Biochemist: This site on YlqD, a protein from Halalkalibacter, mixes greasy side chains with amides, charges and exposed backbone. How does a minibinder cover the grease without leaving polar groups unpartnered?

The target, possibly one domain of the protein: MKVIRSITVKYIVTEQKKAEIIAQFEQNLLQTKREIEQLTFQLHKALHDAAEHQHYRIKERFQKDLTIREDKLKNIAFQINQAESLTIGMEIEGEKVDSILEVEIGQPWSNLNQPAEIIVKDGIIQEIREGR

The starting binder: SEEFQALLRELEARLREHEARIRELEGRMTPEQREAVLATFDFAVKQVRAAVPDGLEQNFNLHSSILRHQLDQVAKAAQ

The two are predicted to dock like this:
Amino acid sequence: MKVIRSITVKYIVTEQKKAEIIAQFEQNLLQTKREIEQLTFQLHKALHDAAEHQHYRIKERFQKDLTIREDKLKNIAFQINQAESLTIGMEIEGEKVDSILEVEIGQPWSNLNQPAEIIVKDGIIQEIREGR
Amino acid sequence: SEEFQALLRELEARLREHEARIRELEGRMTPEQREAVLATFDFAVKQVRAAVPDGLEQNFNLHSSILRHQLDQVAKAAQ
């Protein structure tokens, strides 16, 4: 009988991997800054076009969207700080992948719960760990 | 965001507890004890990960990996 077992993928931090992680977070930061600039421009235009008694409602509507992006900036800044502390050669946990395990009568139940890991370095499977 | 930061603080607190126990061994940690400490931390990470909001798993995995590395370095130094 075949059952599905989850395997953890881990990535070895190389200079290339660290640079890729930081570059992606920096791209996300720039995109979020652009979104804030667009929302700010839209807010100012809406205030200019509206009567003064409408300004509170207009500000309130835009404030929700701006707060979301400002929180996102804080999260991305935290991610960059964490990524800068990565040590070359350490492992970072990535996604889970499914594997097929053949089970038979008489096998220990613990075989289904044995953790397994695939270690990847720059796109190449480096190591497969079982039973850890 | 505050919910996610609380989860990270919980994991950091567990790390500090493990570090304190390692210091009590005064450099007498065996490789088997090191593996057991890491396995216990990995179990705590699994429990905390279940509560991480959607969209924040990558942030959690990065942070927990940094903490695990820190713990392993402390354990290696105590061997």

Structural biologist: It begins by laying its third helix across the target's helical and strand surfaces. All structures and binding effects here are computed, not measured. Each mutant carries swaps in the binder and is compared with the reference, the best design so far.

Biochemist: Is S1F+L62K predicted to be harmful or helpful?

Structural biologist: Very harmful, apparently. Binder Ser1 only grazes target Asn75, but Leu62 rests against the target's Phe25, Gln82 and Leu86. The mutant has no reliable placement, perhaps because lysine brings charge into greasy surroundings.

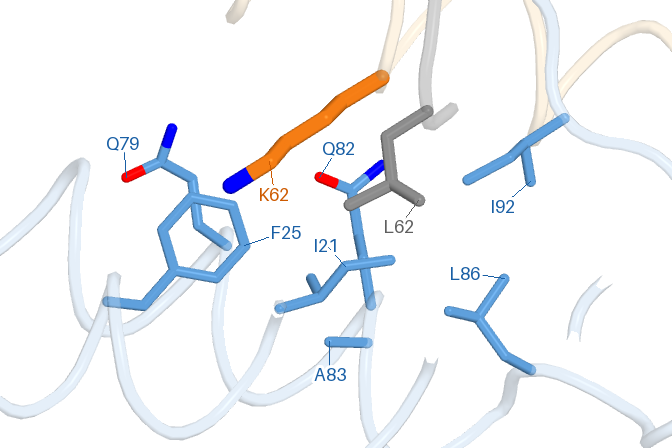
L62K overlaid on the reference pose near target Phe25, Gln82 and Leu86, with the old side chain gray, the new orange and target residues blue. The close-ups each come from a single predicted structure, whose polar contacts are dashed; only those that persist from model to model count as bonds in the text.

Biochemist: Is the expected effect of S65V+H69W on affinity positive, negative or null?

Structural biologist: Strongly negative. Binder Ser65 touches target Ile92 and hydrogen-bonds to the Glu93 backbone, while binder His69 meets target Met90. Valine lacks the hydroxyl and tryptophan adds bulk; either might explain why no dependable pose emerges.

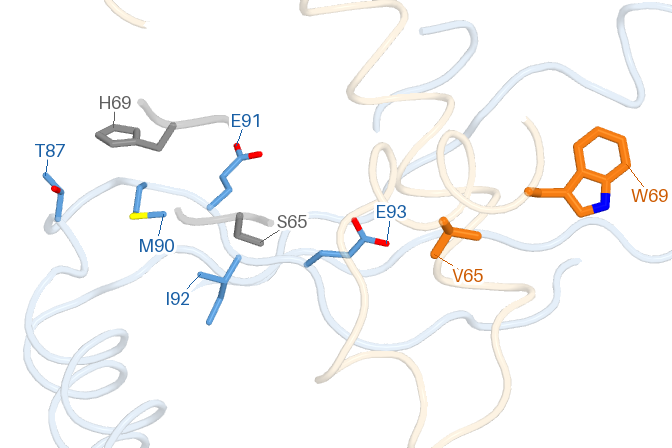
S65V+H69W overlaid on the reference pose beside target Met90, Ile92 and Glu93.

Biochemist: Tell me what R49M+N61H+I66L does to predicted affinity.

Structural biologist: Lowers it. Methionine gives up Arg49's salt bridge to target Glu93. Histidine still touches Glu93 but loses Asn61's hydrogen bond to the target's Gly94 backbone. Leucine keeps target Gln82 and Leu86 and adds Ser85 and Met90, so the polar losses plausibly outweigh the extra packing.

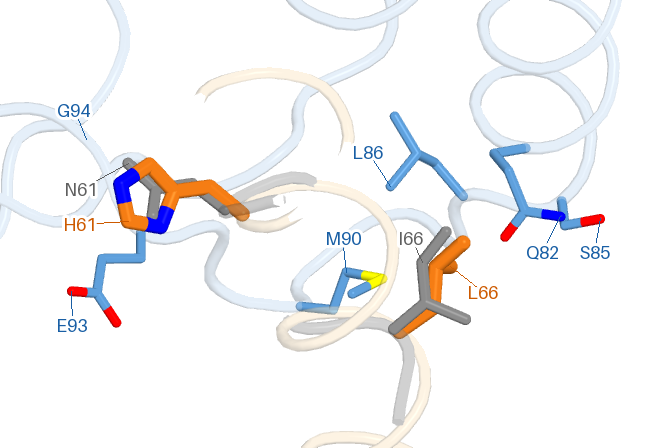
I66L and N61H with target Gln82, Leu86, Glu93 and Gly94.

Biochemist: Is the binder predicted to bind better with N61D+L62I+S65R?

Structural biologist: No, far worse, and its position becomes uncertain. Aspartate would bring negative charge beside target Glu93, isoleucine reshapes a hydrophobic contact, and arginine may crowd the strand that serine bonds to.

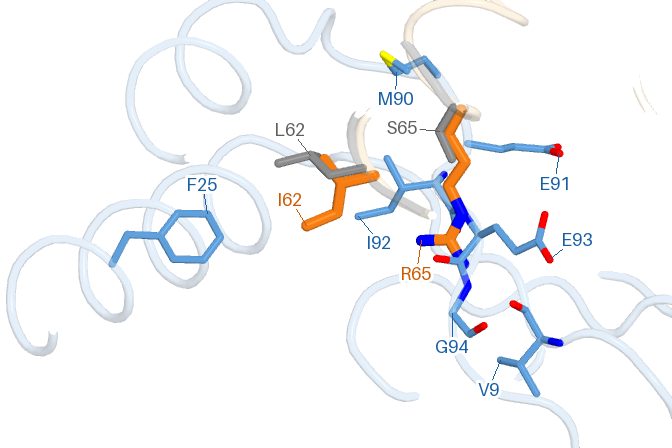
L62I and S65R superimposed on the reference pose near target Phe25, Ile92 and Glu93.

Biochemist: Does N61S+S65L+H69V look harmful or helpful?

Structural biologist: Very harmful, by prediction, with no trustworthy pose. Both binder residues that hydrogen-bond to the target strand's backbone change: serine may fall short of Gly94, and leucine has no hydroxyl for Glu93. Valine also offers target Met90 less surface.

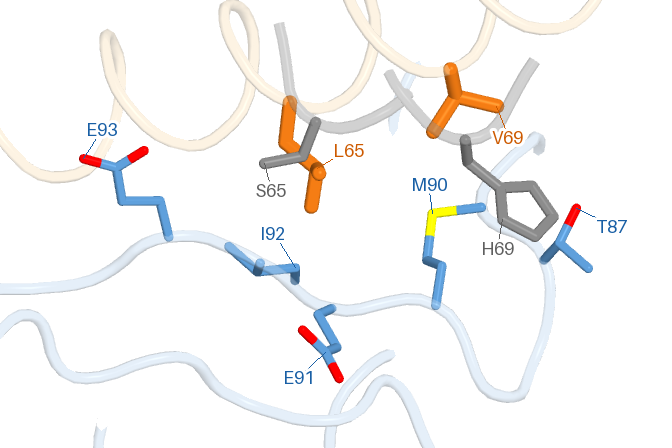
S65L and H69V beside target Met90, Ile92 and Glu93.

Biochemist: Is the computed effect of N59H+L62Y+S65A positive, negative or null?

Structural biologist: Strongly negative. The swaps replace Asn59, which hydrogen-bonds to target Gln79, bring a hydroxyl toward the greasy patch and remove another beside the strand. Without a credible pose, I cannot apportion blame.

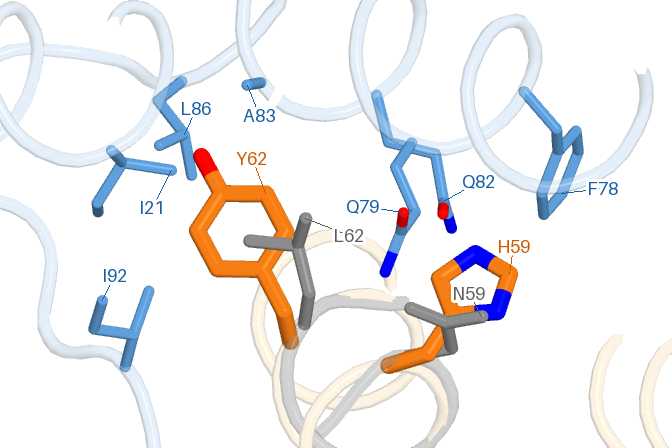
L62Y and N59H overlaid on the reference pose near target Gln79, Gln82 and Leu86.

Biochemist: What should S1R+L8K+L62Q do to affinity?

Structural biologist: Lower it sharply; the prediction finds no settled arrangement. Binder Leu8 lies against target Phe78 and Leu62 against target Phe25, so making both polar probably sacrifices hydrophobic packing.

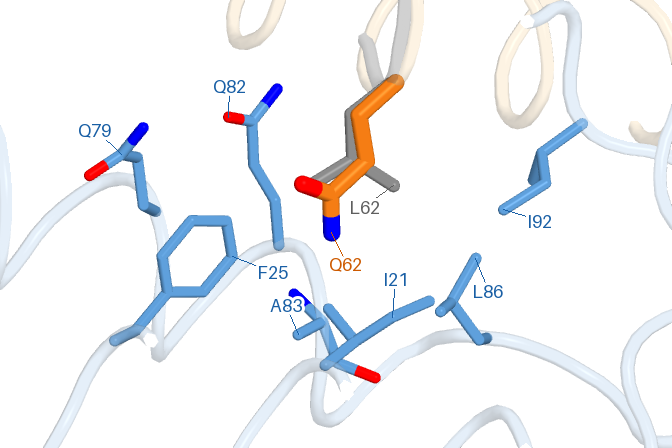
L62Q superimposed on the reference pose near target Phe25, Gln82 and Leu86.

Biochemist: Is binding expected to improve with N61Y+L62K+I66A?

Structural biologist: No, it looks far worse, with the docking unresolved. Tyrosine replaces the amide that bonds to target Gly94, lysine again puts charge by the hydrophobic patch, and alanine trims the side chain covering target Gln82 and Leu86.

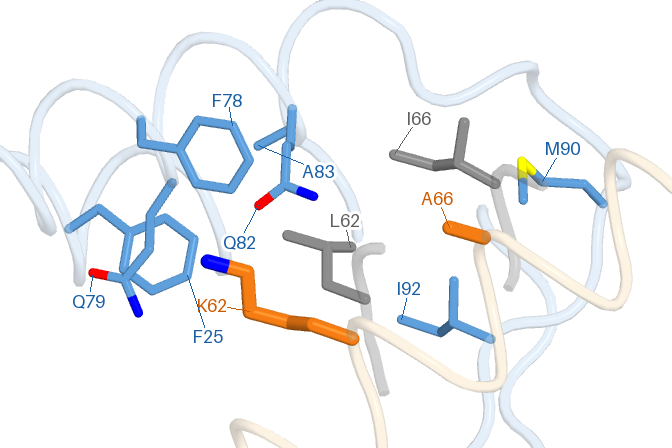
L62K and I66A overlaid on the reference pose near target Phe25, Gln82 and Met90.

Biochemist: Is L8I+L62P+R68Q harmful or helpful in the prediction?

Structural biologist: Very harmful, apparently, and no convincing complex forms. Glutamine would remove Arg68's like-charge pairing with target Lys10, but proline probably disrupts the binder's third helix. Isoleucine's effect against target Phe78 is unknown.

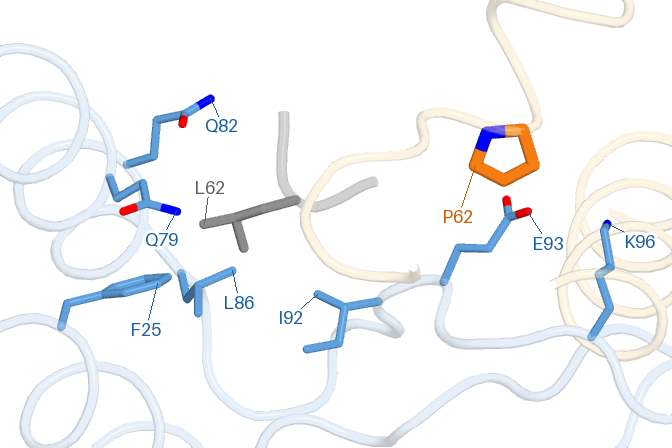
L62P superimposed on the reference pose near target Phe25, Gln82 and Leu86.

Biochemist: Is the predicted effect of V52D+N59Q positive, negative or null?

Structural biologist: Strongly positive, so this becomes the reference. Binder position 52 makes no lasting target contact before or after, and Gln59 keeps the hydrogen bond to target Gln79, so the swaps' own contacts don't explain the gain.

The binder does shift, though. Its Arg14 takes over from Arg49 in the salt bridge to target Glu93, and Arg49 no longer sits near target Lys96. Binder Ala39 meets target Phe78 as Leu8 leaves it, and binder Thr40 hydrogen-bonds to target Gln82. That reseating may be the benefit.

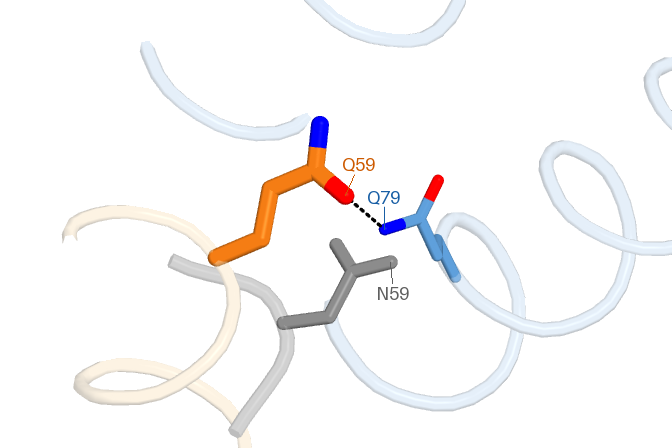
N59Q with target Gln79.

Biochemist: Tell me what S65D+R68Y does to modelled affinity.

Structural biologist: Lowers it. Tyrosine removes the like charge near target Lys10 but finds no stable partner. Aspartate keeps serine's contacts, yet sets a negative charge beside target Glu93, and binder Asn61 loses its bond to target Gly94. I suspect repulsion unsettles this edge.

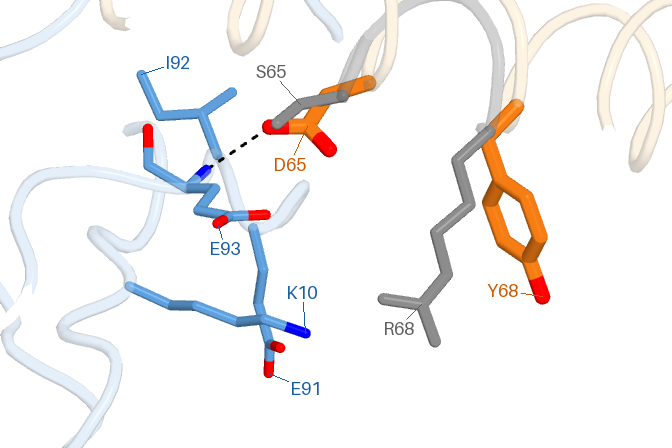
S65D+R68Y with target Lys10, Ile92 and Glu93.

Biochemist: Is the binder expected to bind better with Q47L+Q59D+L62F?

Structural biologist: Yes, better, and this is the new reference. In the shifted pose, Leu62 touches target Phe25 and Ile92; phenylalanine keeps those and reaches Ile21, Ala83 and Leu86. Binder His63 also gains target Phe78. Meanwhile Leu47 loses glutamine's faint contact with target Asn75, and Asp59 merely brushes target Gln79 instead of hydrogen-bonding. The ring filling a hydrophobic pocket is the likeliest benefit, though it is never tested alone.

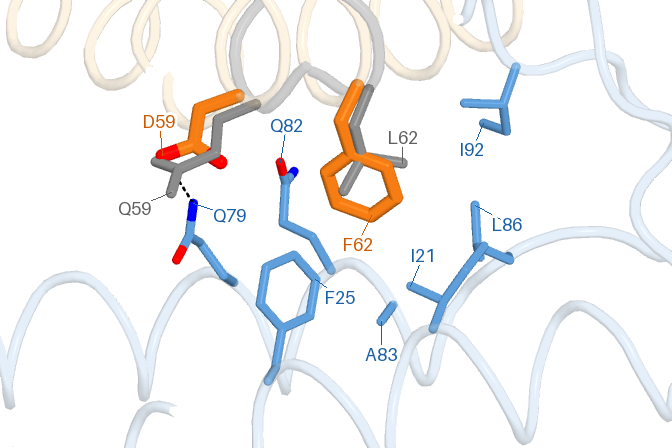
L62F and Q59D with target Ile21, Phe25, Gln79, Ala83, Leu86 and Ile92.

Biochemist: Is F43S+R68W predicted to harm or help?

Structural biologist: Harm, apparently. Binder Phe43 spans target Asn75, Phe78 and Gln79, whereas serine retains only Phe78. Tryptophan leaves target Lys10 without settling anywhere on the target. Binder Lys46 loses its bond to Asn75, Thr40 its packing against target Gln82, and Phe62 trades target Ile92 for Gln79 and Gln82. Phe43 may brace the neighbouring contacts.

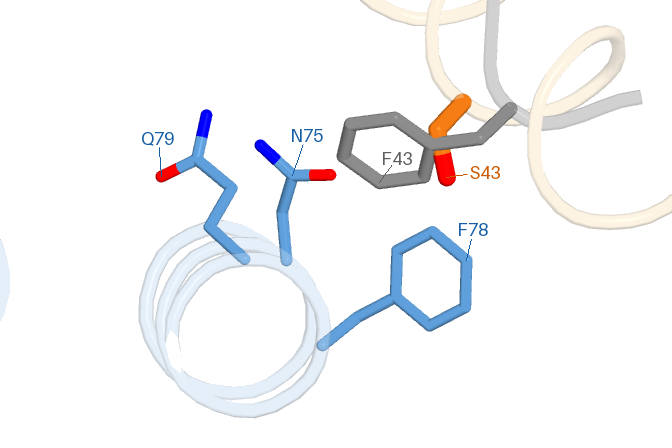
F43S with target Asn75, Phe78 and Gln79.

Biochemist: Is the expected effect of R14H+F43S+D59R positive, negative or null?

Structural biologist: Strongly negative. Histidine forfeits the salt bridge to target Glu93. Ser43 touches target Phe78 and makes a backbone hydrogen bond with Asn75, but the ring's broad coverage and binder Lys46's bond disappear. Arg59 engages target Gln79 while approaching the like-charged Lys72. New salt bridges from binder Asp52 and Asp54 to Lys72 apparently cannot compensate.

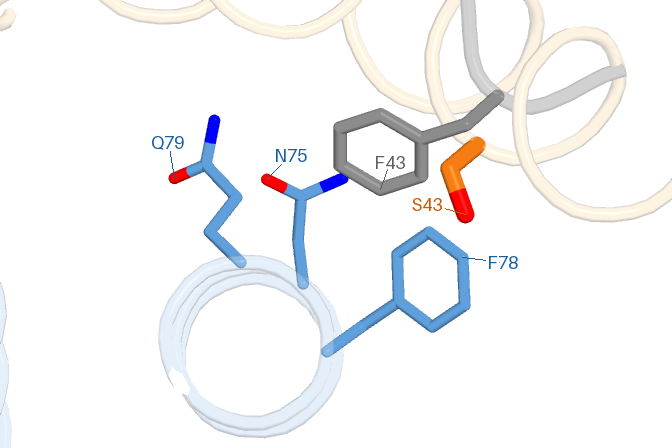
F43S, from R14H+F43S+D59R, beside target Asn75, Phe78 and Gln79.

Biochemist: What does F62R+S65G do to computed affinity?

Structural biologist: Lowers it greatly. Arginine still reaches target Ile21 and Phe25 but abandons Ala83, Leu86 and Ile92. Glycine loses Ile92 and the Glu93 backbone bond, only skimming target Met90. Binder His63 loses its bond to target Gln79, and His69 its packing against target Thr87. Pocket and strand contacts probably both suffer.

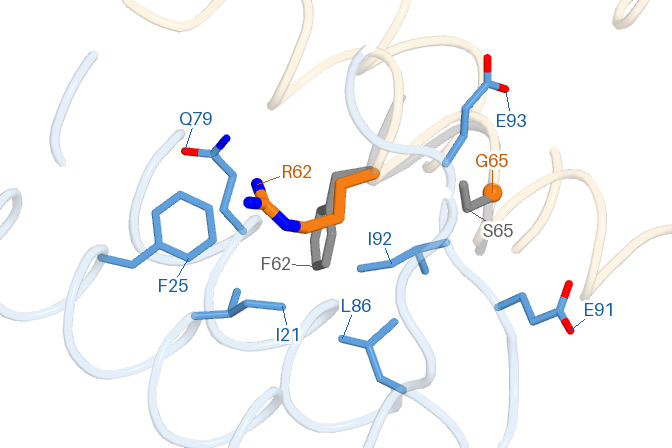
F62R+S65G with target Ile21, Phe25, Leu86, Ile92 and Glu93.

Biochemist: Is binding predicted to be better with E10D+F43H+F62Y?

Structural biologist: No, far worse. Asp10 drops a marginal contact with target Lys96. His43 keeps target Phe78 and hydrogen-bonds to Asn75, but loses Gln79. Tyr62 bonds to the backbone of target Gln79 and Ala83 and keeps Phe25, yet leaves Ile21, Leu86 and Ile92. Binder Lys46 and His63 lose hydrogen bonds, though Asp54 pairs with target Lys72. The new polar contacts seem a poor exchange for hydrophobic packing.

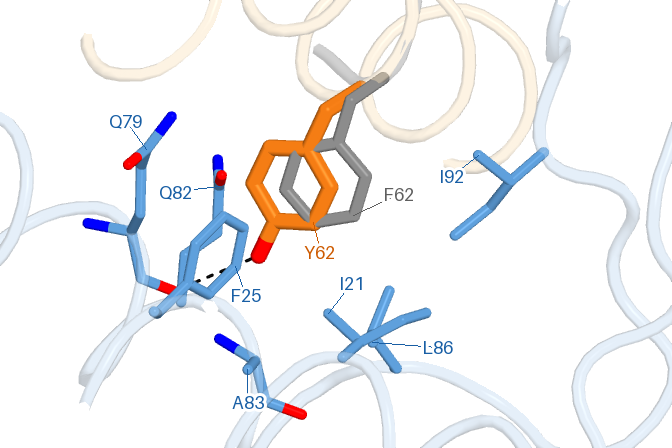
F62Y with target Phe25, Gln79, Ala83 and Leu86.

Biochemist: Which design comes out best overall?

Structural biologist: The one carrying Q47L+V52D+N59D+L62F. It is predicted to bind far better than the start, with a confidently modelled interface.

Its sequence: SEEFQALLRELEARLREHEARIRELEGRMTPEQREAVLATFDFAVKLVRAADPDGLEQDFNFHSSILRHQLDQVAKAAQ

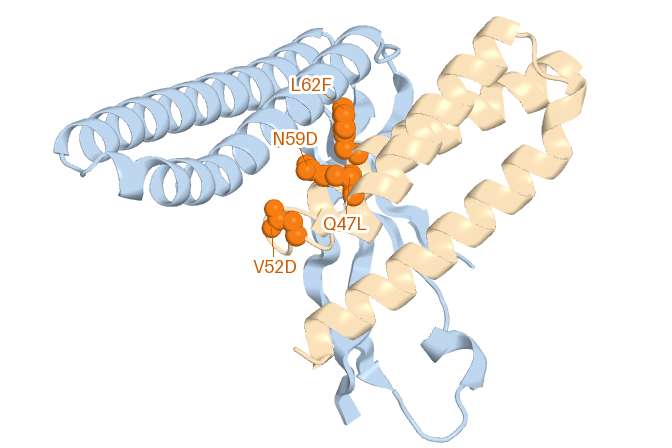
The final complex, with the target pale blue, the binder pale orange and side chains that differ from the start as orange spheres.

Biochemist: So what does this target want from a binder?

Structural biologist: The predictions favor phenylalanine at binder position 62, among target Ile21, Phe25, Ala83, Leu86 and Ile92, and another at 43, across target Asn75, Phe78 and Gln79. Binder Ala39 and Ile66 extend the packing. Along the target strand, they favor small, neutral hydrogen-bonding side chains, Asn61 and Ser65, with binder Arg14 pairing with target Glu93. Binder Thr40, Lys46, His63 and His69 supply hydrogen bonds to the target's Gln82, Asn75, Gln79 and Thr87.

Because the swaps come in groups, each preference is an inference. Still, the predictions argue against charge, polar groups or proline at binder position 62, a smaller or more polar residue at 43, and bulk, charge or a missing hydroxyl at 65.